# Side-chain replacements in a nanobody against glutaredoxin

The target was a eukaryotic glutaredoxin: MADEEALKAAYSAKVVVLYTSYVSNQLFEVAWRKLETTLDGRRVAFTKIDGAAPEHKALRTKLWEISGKRDYPQVFVDGAYQGGMDDIQELIESGQFNDIFGKYVEQ

The starting nanobody, numbered sequentially along its chain, was: QVQLQESGGGLVQPGGSLRLSCAASGSTFSTLAFGWYRQAPGKQRELVAAIFSKGTTHYADSVKGRFTISRDNAKNTVYLQMNSLKPEDTAVYYCTALDMSSGDDYWGQGTQVTVSS

A model of the two together, with the target as the first chain:
Amino acid sequence: MADEEALKAAYSAKVVVLYTSYVSNQLFEVAWRKLETTLDGRRVAFTKIDGAAPEHKALRTKLWEISGKRDYPQVFVDGAYQGGMDDIQELIESGQFNDIFGKYVEQ
Amino acid sequence: QVQLQESGGGLVQPGGSLRLSCAASGSTFSTLAFGWYRQAPGKQRELVAAIFSKGTTHYADSVKGRFTISRDNAKNTVYLQMNSLKPEDTAVYYCTALDMSSGDDYWGQGTQVTVSS
Repeated sequence: MADEEALKAAYSAKVVVLYTSYVSNQLFEVAWRKLETTLDGRRVAFTKIDGAAPEHKALRTKLWEISGKRDYPQVFVDGAYQGGMDDIQELIESGQFNDIFGKYVEQ
Repeated sequence: QVQLQESGGGLVQPGGSLRLSCAASGSTFSTLAFGWYRQAPGKQRELVAAIFSKGTTHYADSVKGRFTISRDNAKNTVYLQMNSLKPEDTAVYYCTALDMSSGDDYWGQGTQVTVSS
């Protein structure tokens, strides 16, 4: 059994992006790269977690439980699922990005 | 399972236009991501354009401003509008689909595009 408090600390009070280095189709890479470029360009501090890494299996499982999805990439802010690449783009276009990510933007 | 059938390839003069279609069957179209790859003789296959389930697009630098990818969820079809075609666009074009939740991908058989006088 994974230590629940240790897992919670891994995604609390931060932005976490769950991605995969195991790429069966280049479209996975495109989605992750666009998301990464978007967050970096807006100077969001985030932790990226490779769901393909064996040491992240417990965390990946917990994050998938929170989101209810097994796709990639997935973005979490303070432990709350915010979506994948398309969803973050929608937040930007609707003007909601800073409401969700603003406290993690580096100055 | 998803089956993909490309159409719309052919011979066109430099500066001309073609529209490729990729008809998809066998699964929920609206949740899939789609892409167009091309492969010219003696070259590695390259991703040309992609469109994701909610409409976000991506283009290779070599085709930006000339090619437009789109999807019609009602017709289960993805399109590639190719304008201002150049001889270097000559290739076999392949449609691909990806189920982002399972990681399963699917490929069409390809359609030839030839840009020549």

All structures and outcomes here were predicted by computation rather than measured, and real binding may differ.

## F34V/F52Y/D99Y

In the starting nanobody, F52 of CDR2 lay against target L27, V30, A31 and M85, while F34 only grazed target L27 and D99 only grazed target F28. The mutant was strongly disfavored by the calculation. It could not be placed reliably on the target, so no contacts explained the loss. Burying a tyrosine hydroxyl in a nonpolar patch may have been costly, but the other replacements could also have been responsible.

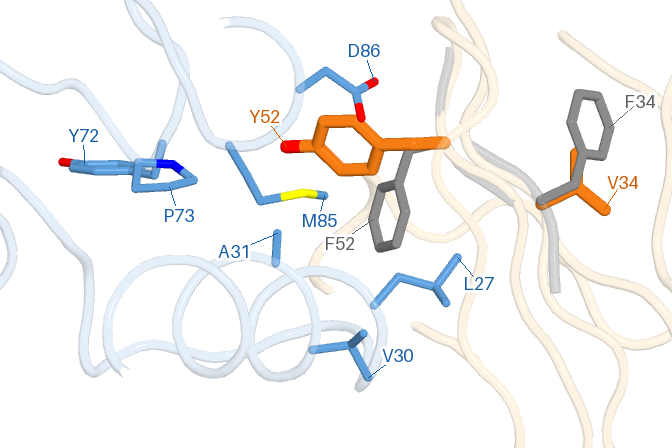
F52Y and F34V laid onto the parent's pose near target L27, V30, A31 and M85, with old side chains gray, new ones orange and target residues blue. These views use one predicted model apiece and draw its polar contacts as dashes; a bond that most other predictions lack is treated as absent in the text.

## L98V/G103H

In CDR3, L98 touched target N25, L27 and F28, and the backbone of G103 hydrogen-bonded to target S24. This mutant came out ahead in the prediction and became the parent sequence. V98 kept the same partners, while H103 exchanged the S24 bond for packing against target F28 and Y72. Binder A50 also reached target L27. A ring set against aromatic neighbors was a plausible source of the gain, although it was not tested alone.

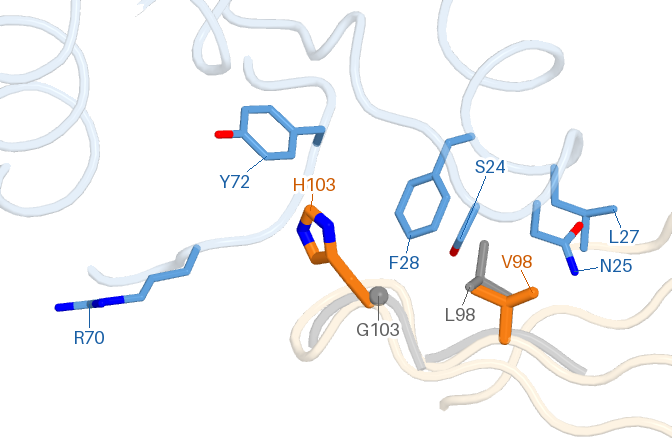
L98V and G103H beside target S24, N25, L27, F28 and Y72.

## A50I/T56L

Binder A50 touched target L27, and T56 rested on target K34 and M85 while hydrogen-bonding to D86. The mutant was a poorer predicted binder than the parent sequence. I50 extended to target V30, but L56 retained only M85, and binder L47 and F52 both lost target L27. The larger side chains may have crowded an already close fit.

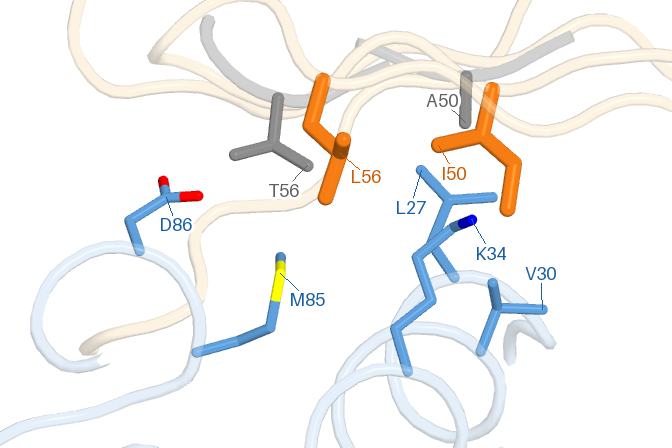
T56L and A50I with target L27, V30, K34, M85 and D86.

## T56V/V98L/D105S

Binder T56 contacted target K34, M85 and D86, V98 lay on target N25, L27 and F28, and D105 hydrogen-bonded to that same N25. The mutant scored above the parent sequence and replaced it.

V56 gave up the hydrogen bond but packed against target K34, M85, D86 and Q89, while L98 and S105 preserved their predecessors' contacts. Binder S53 gained hydrogen bonds to target D86 and binder K54 reached target E90, although framework Y37 lost target N25 and Q26. Valine, being close to threonine in shape, may have let CDR2 settle more snugly.

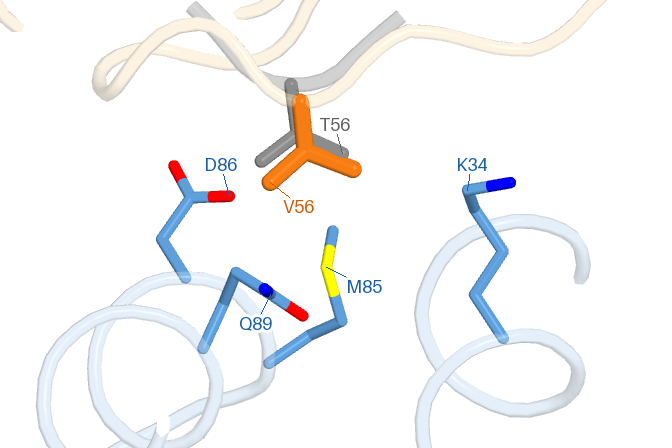
T56V among target K34, M85, D86 and Q89.

## G55D/L98H/S105P

Binder G55 skimmed target D86, L98 covered target N25, L27 and F28, and S105 hydrogen-bonded to N25. The mutant fell far behind in the prediction. Neither D55 nor P105 held a stable contact, and H98 bonded to N25 but left F28. Binder H103 also lost a bond to the backbone of target R70. Reduced nonpolar packing, the missing serine hydroxyl and a new carboxylate near D86 could each have contributed.

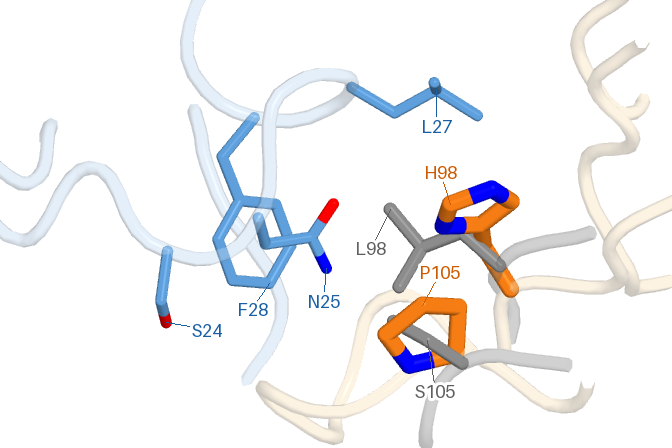
L98H and S105P near target S24, N25, L27 and F28.

## G35A

G35 of CDR1 made only marginal contact with target L27. The alanine mutant was superior by the score and was carried forward. Its methyl group packed against L27, probably filling a small gap beside the leucine. Because it was the sole replacement, the gain could be assigned to it.

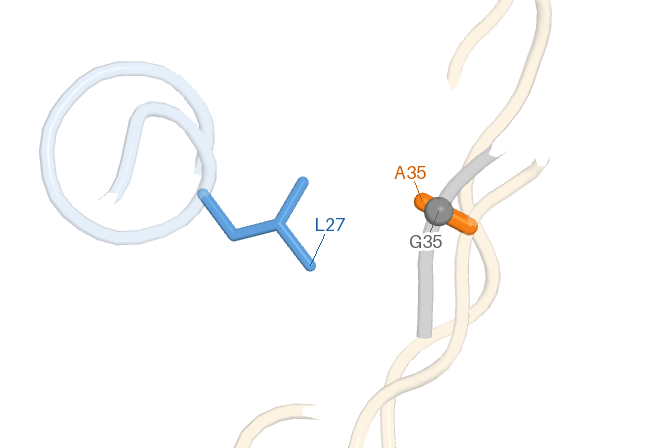
G35A next to target L27.

## S53P/H58Y/S101D/D104E

Binder S53 hydrogen-bonded to target D86, H58 lay against target V30 and K34, S101 brushed target D71, and D104 had no lasting partner. The mutant was a better predicted binder and became the parent sequence.

P53 lost the bonds to D86, Y58 kept the histidine's partners, and E104 remained free. D101 formed a hydrogen bond to the backbone of target R70, despite lying near the like charge of D71. That bond, a broader ring at 58 or a loop stiffened by proline might have outweighed the losses.

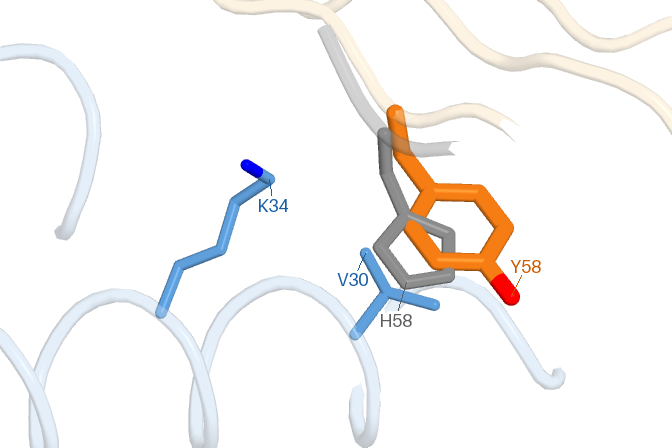
H58Y against target V30 and K34.

## K54Y/L98H

Binder K54 formed salt bridges with target D87 and E90 and a backbone hydrogen bond to D86, while L98 sat on target N25, L27 and F28. The mutant scored far below the parent sequence. Y54 kept the backbone bond but neither salt bridge. H98 again bonded to N25 and lost F28, and binder A35 lost target L27. Poorer charge pairing and poorer nonpolar packing probably both played a part.

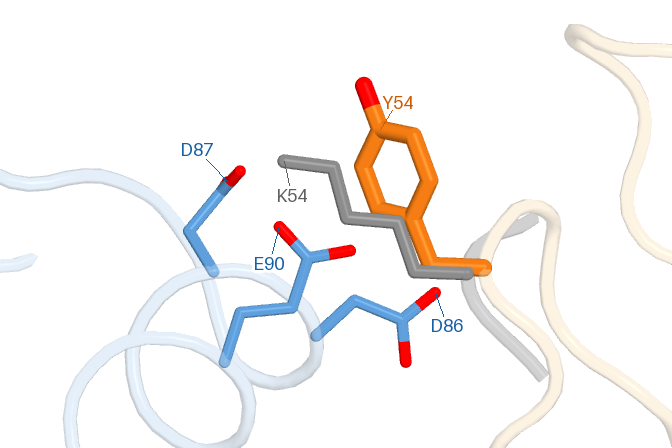
K54Y facing target D86, D87 and E90.

## V56A/Y58T/L98V

Binder V56 touched target K34, M85, D86 and Q89, Y58 touched target V30 and K34, and L98 touched target N25, L27 and F28. The calculation heavily disfavored this mutant. A56 retained only M85 and T58 only V30, whereas V98 kept all its partners. Since V98 had been tolerated earlier, the shrunken CDR2 surface was the likelier cause.

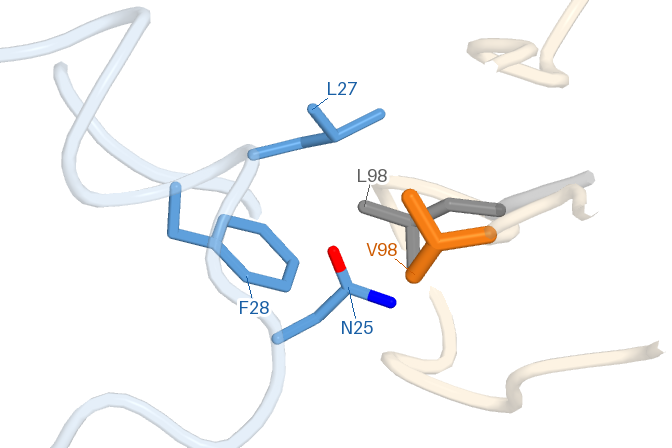
L98V with target N25, L27 and F28.

## F34Y

Binder F34 lay at the fringe of target L27. The mutant scored about level with the parent sequence, which was retained. Y34 was just as peripheral, suggesting that its hydroxyl had little bearing on the interface.

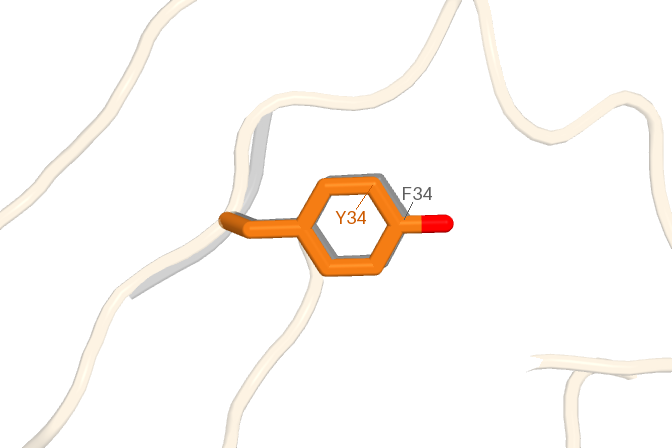
F34Y, with no target residue close enough to be drawn.

## Y58H/D101S/H103G/S105D

These replacements restored starting residues. Binder Y58 touched target V30 and K34, D101 and H103 bonded to the backbone of target R70, H103 also met target F28 and Y72, and S105 bonded to target N25. The mutant was inferior by the score. H58 and D105 kept the same partners, but S101 and G103 made only glancing contacts, pointing to the lost hold around R70, Y72 and F28 as the likely cost.

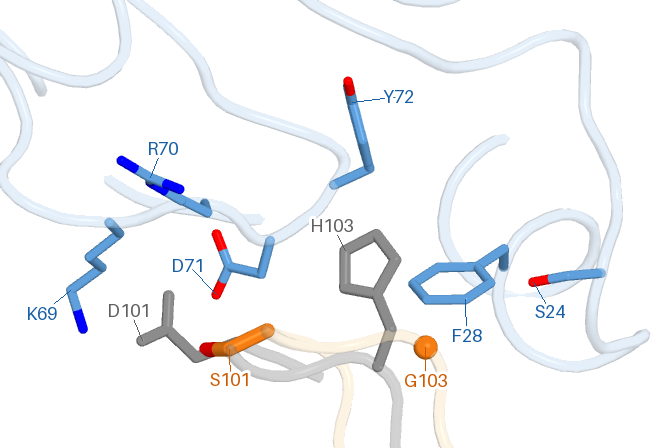
H103G and D101S near target F28, R70, D71 and Y72.

## A50G/L98Q

Binder A50 and L98 both contacted target L27, with L98 also covering N25 and F28. The mutant came out behind in the prediction. G50 had no persistent contact, and Q98 bonded to N25 but lost F28, as histidine had. Binder M100 gained target L27 while binder L47 lost it. The new hydrogen bond apparently did not repay the lost nonpolar packing.

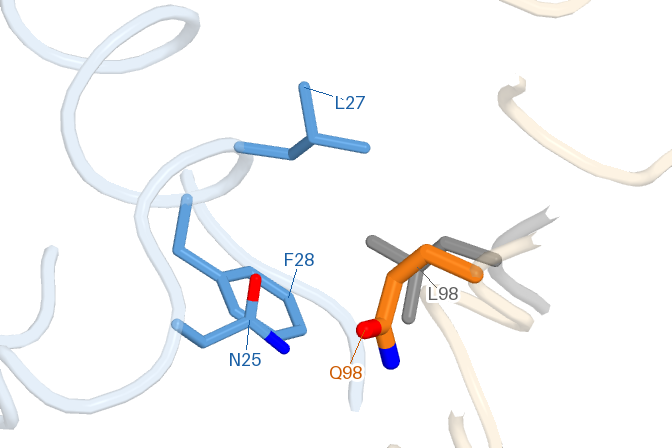
L98Q beside target N25, L27 and F28.

## Y58W

Binder Y58 rested on target V30 and K34. The calculation rated the mutant about the same as the parent sequence, and tyrosine stayed. W58 touched only V30, suggesting that a large ring there could do without the K34 contact.

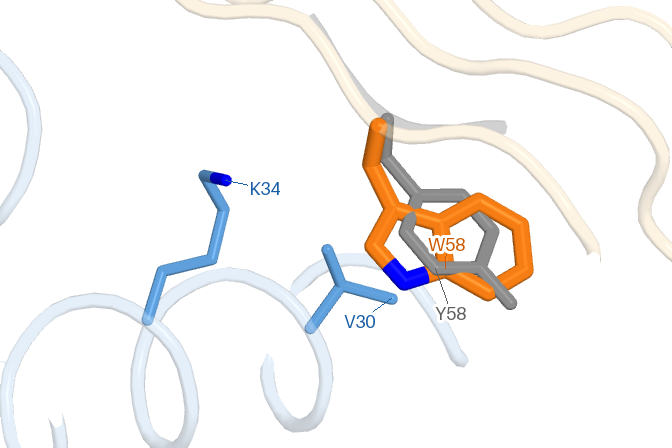
Y58W with target V30 and K34.

## K54I/D101P

Binder K54 paired with target D87 and E90, and D101 bonded to the backbone of target R70. The mutant was a much poorer predicted binder. I54 kept the backbone bond to target D86 and packed against D86, Q89 and E90, but formed no salt bridges. P101 lost the R70 bond, and binder V56 lost target D86. As with tyrosine, removing the charge at 54 was a probable cause, though neither replacement was tested alone.

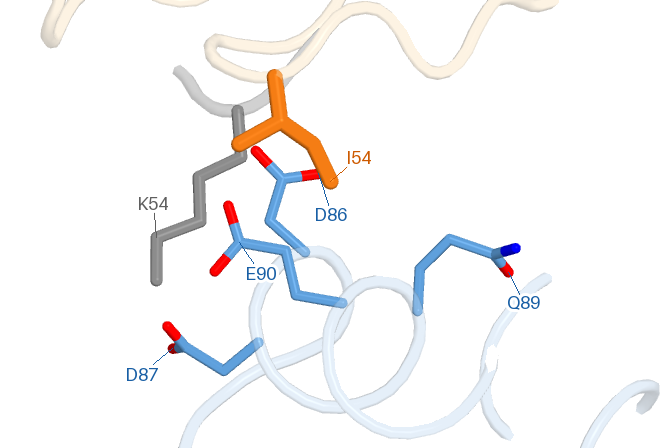
K54I among target D86, D87, Q89 and E90.

## Y58K/L98I/S105D

Binder Y58 lay on target V30 and K34, L98 lay on target N25, L27 and F28, and S105 bonded to N25. The mutant was far inferior by the score. No dependable complex emerged, leaving the cause uncertain. D105 had been accommodated before, so repulsion between binder K58 and target K34, or an awkward fit of isoleucine, seemed more plausible.

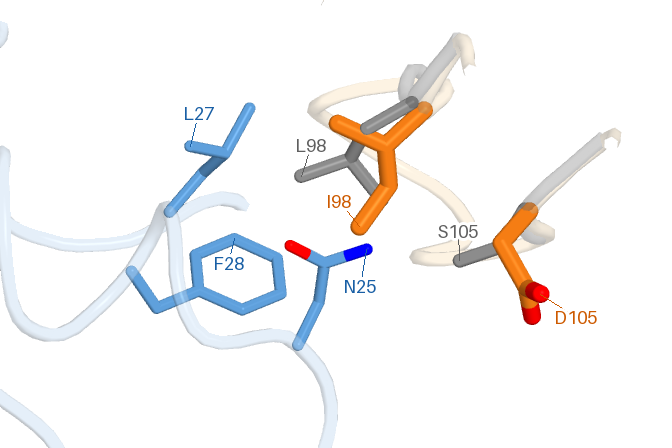
L98I and S105D laid onto the parent's pose beside target N25, L27 and F28.

## Y58W/L98F

Binder Y58 contacted target V30 and K34, and L98 contacted target N25, L27 and F28. The mutant came out roughly even in the prediction and was not adopted. W58 and F98 kept all these partners, suggesting that both sites had room for larger rings but gained little from them.

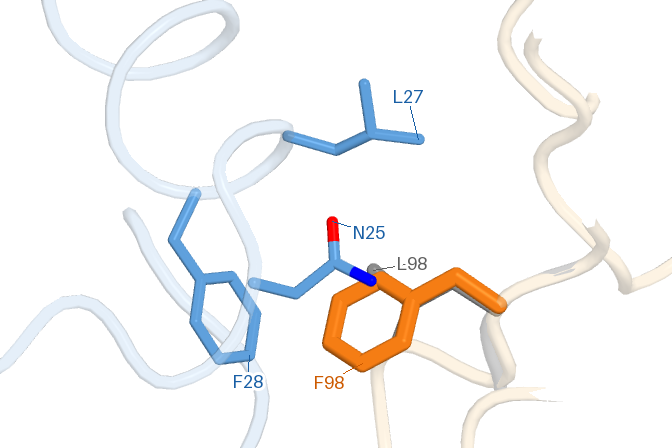
L98F against target N25, L27 and F28.

## What the predictions favored

The best design carried G35A/S53P/T56V/H58Y/S101D/G103H/D104E/D105S and scored far above the start, with a confidently predicted interface.

Its sequence was: QVQLQESGGGLVQPGGSLRLSCAASGSTFSTLAFAWYRQAPGKQRELVAAIFPKGVTYYADSVKGRFTISRDNAKNTVYLQMNSLKPEDTAVYYCTALDMDSHESYWGQGTQVTVSS

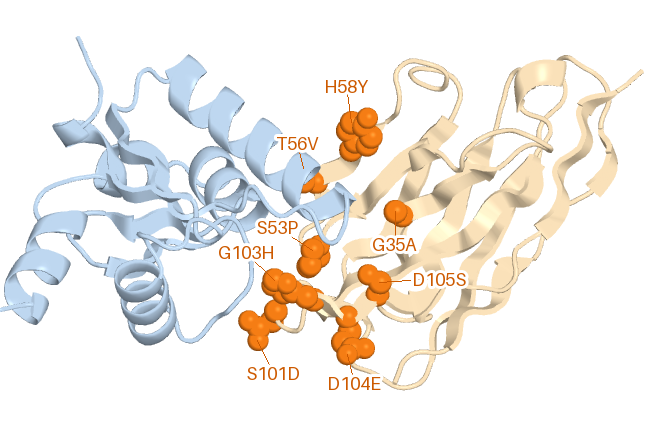
The whole final complex, with the target pale blue, the binder pale orange and side chains that differ from the start as orange spheres.

The predictions favored a close nonpolar fit around target L27 and F28, supplied by binder A35, L47, A50, F52, L98 and M100. Alanine at 35 was the only gain isolated by a single replacement. Position 98 maintained its contacts as leucine, valine or phenylalanine.

Around this core, the favored designs had lysine at 54 facing target D87 and E90, a compact valine at 56, and an aromatic ring at 58 over target V30. In CDR3, they placed histidine at 103 against target F28 and Y72, with hydrogen-bonding side chains at 101 and 105 for the target's R70 backbone and N25.

Disfavored mutants included those with an uncharged residue at 54, a polar one at 98, leucine or alanine at 56, threonine or lysine at 58, or a departure from alanine at 50 or phenylalanine at 52. These appeared best avoided, although each was tested only alongside other replacements.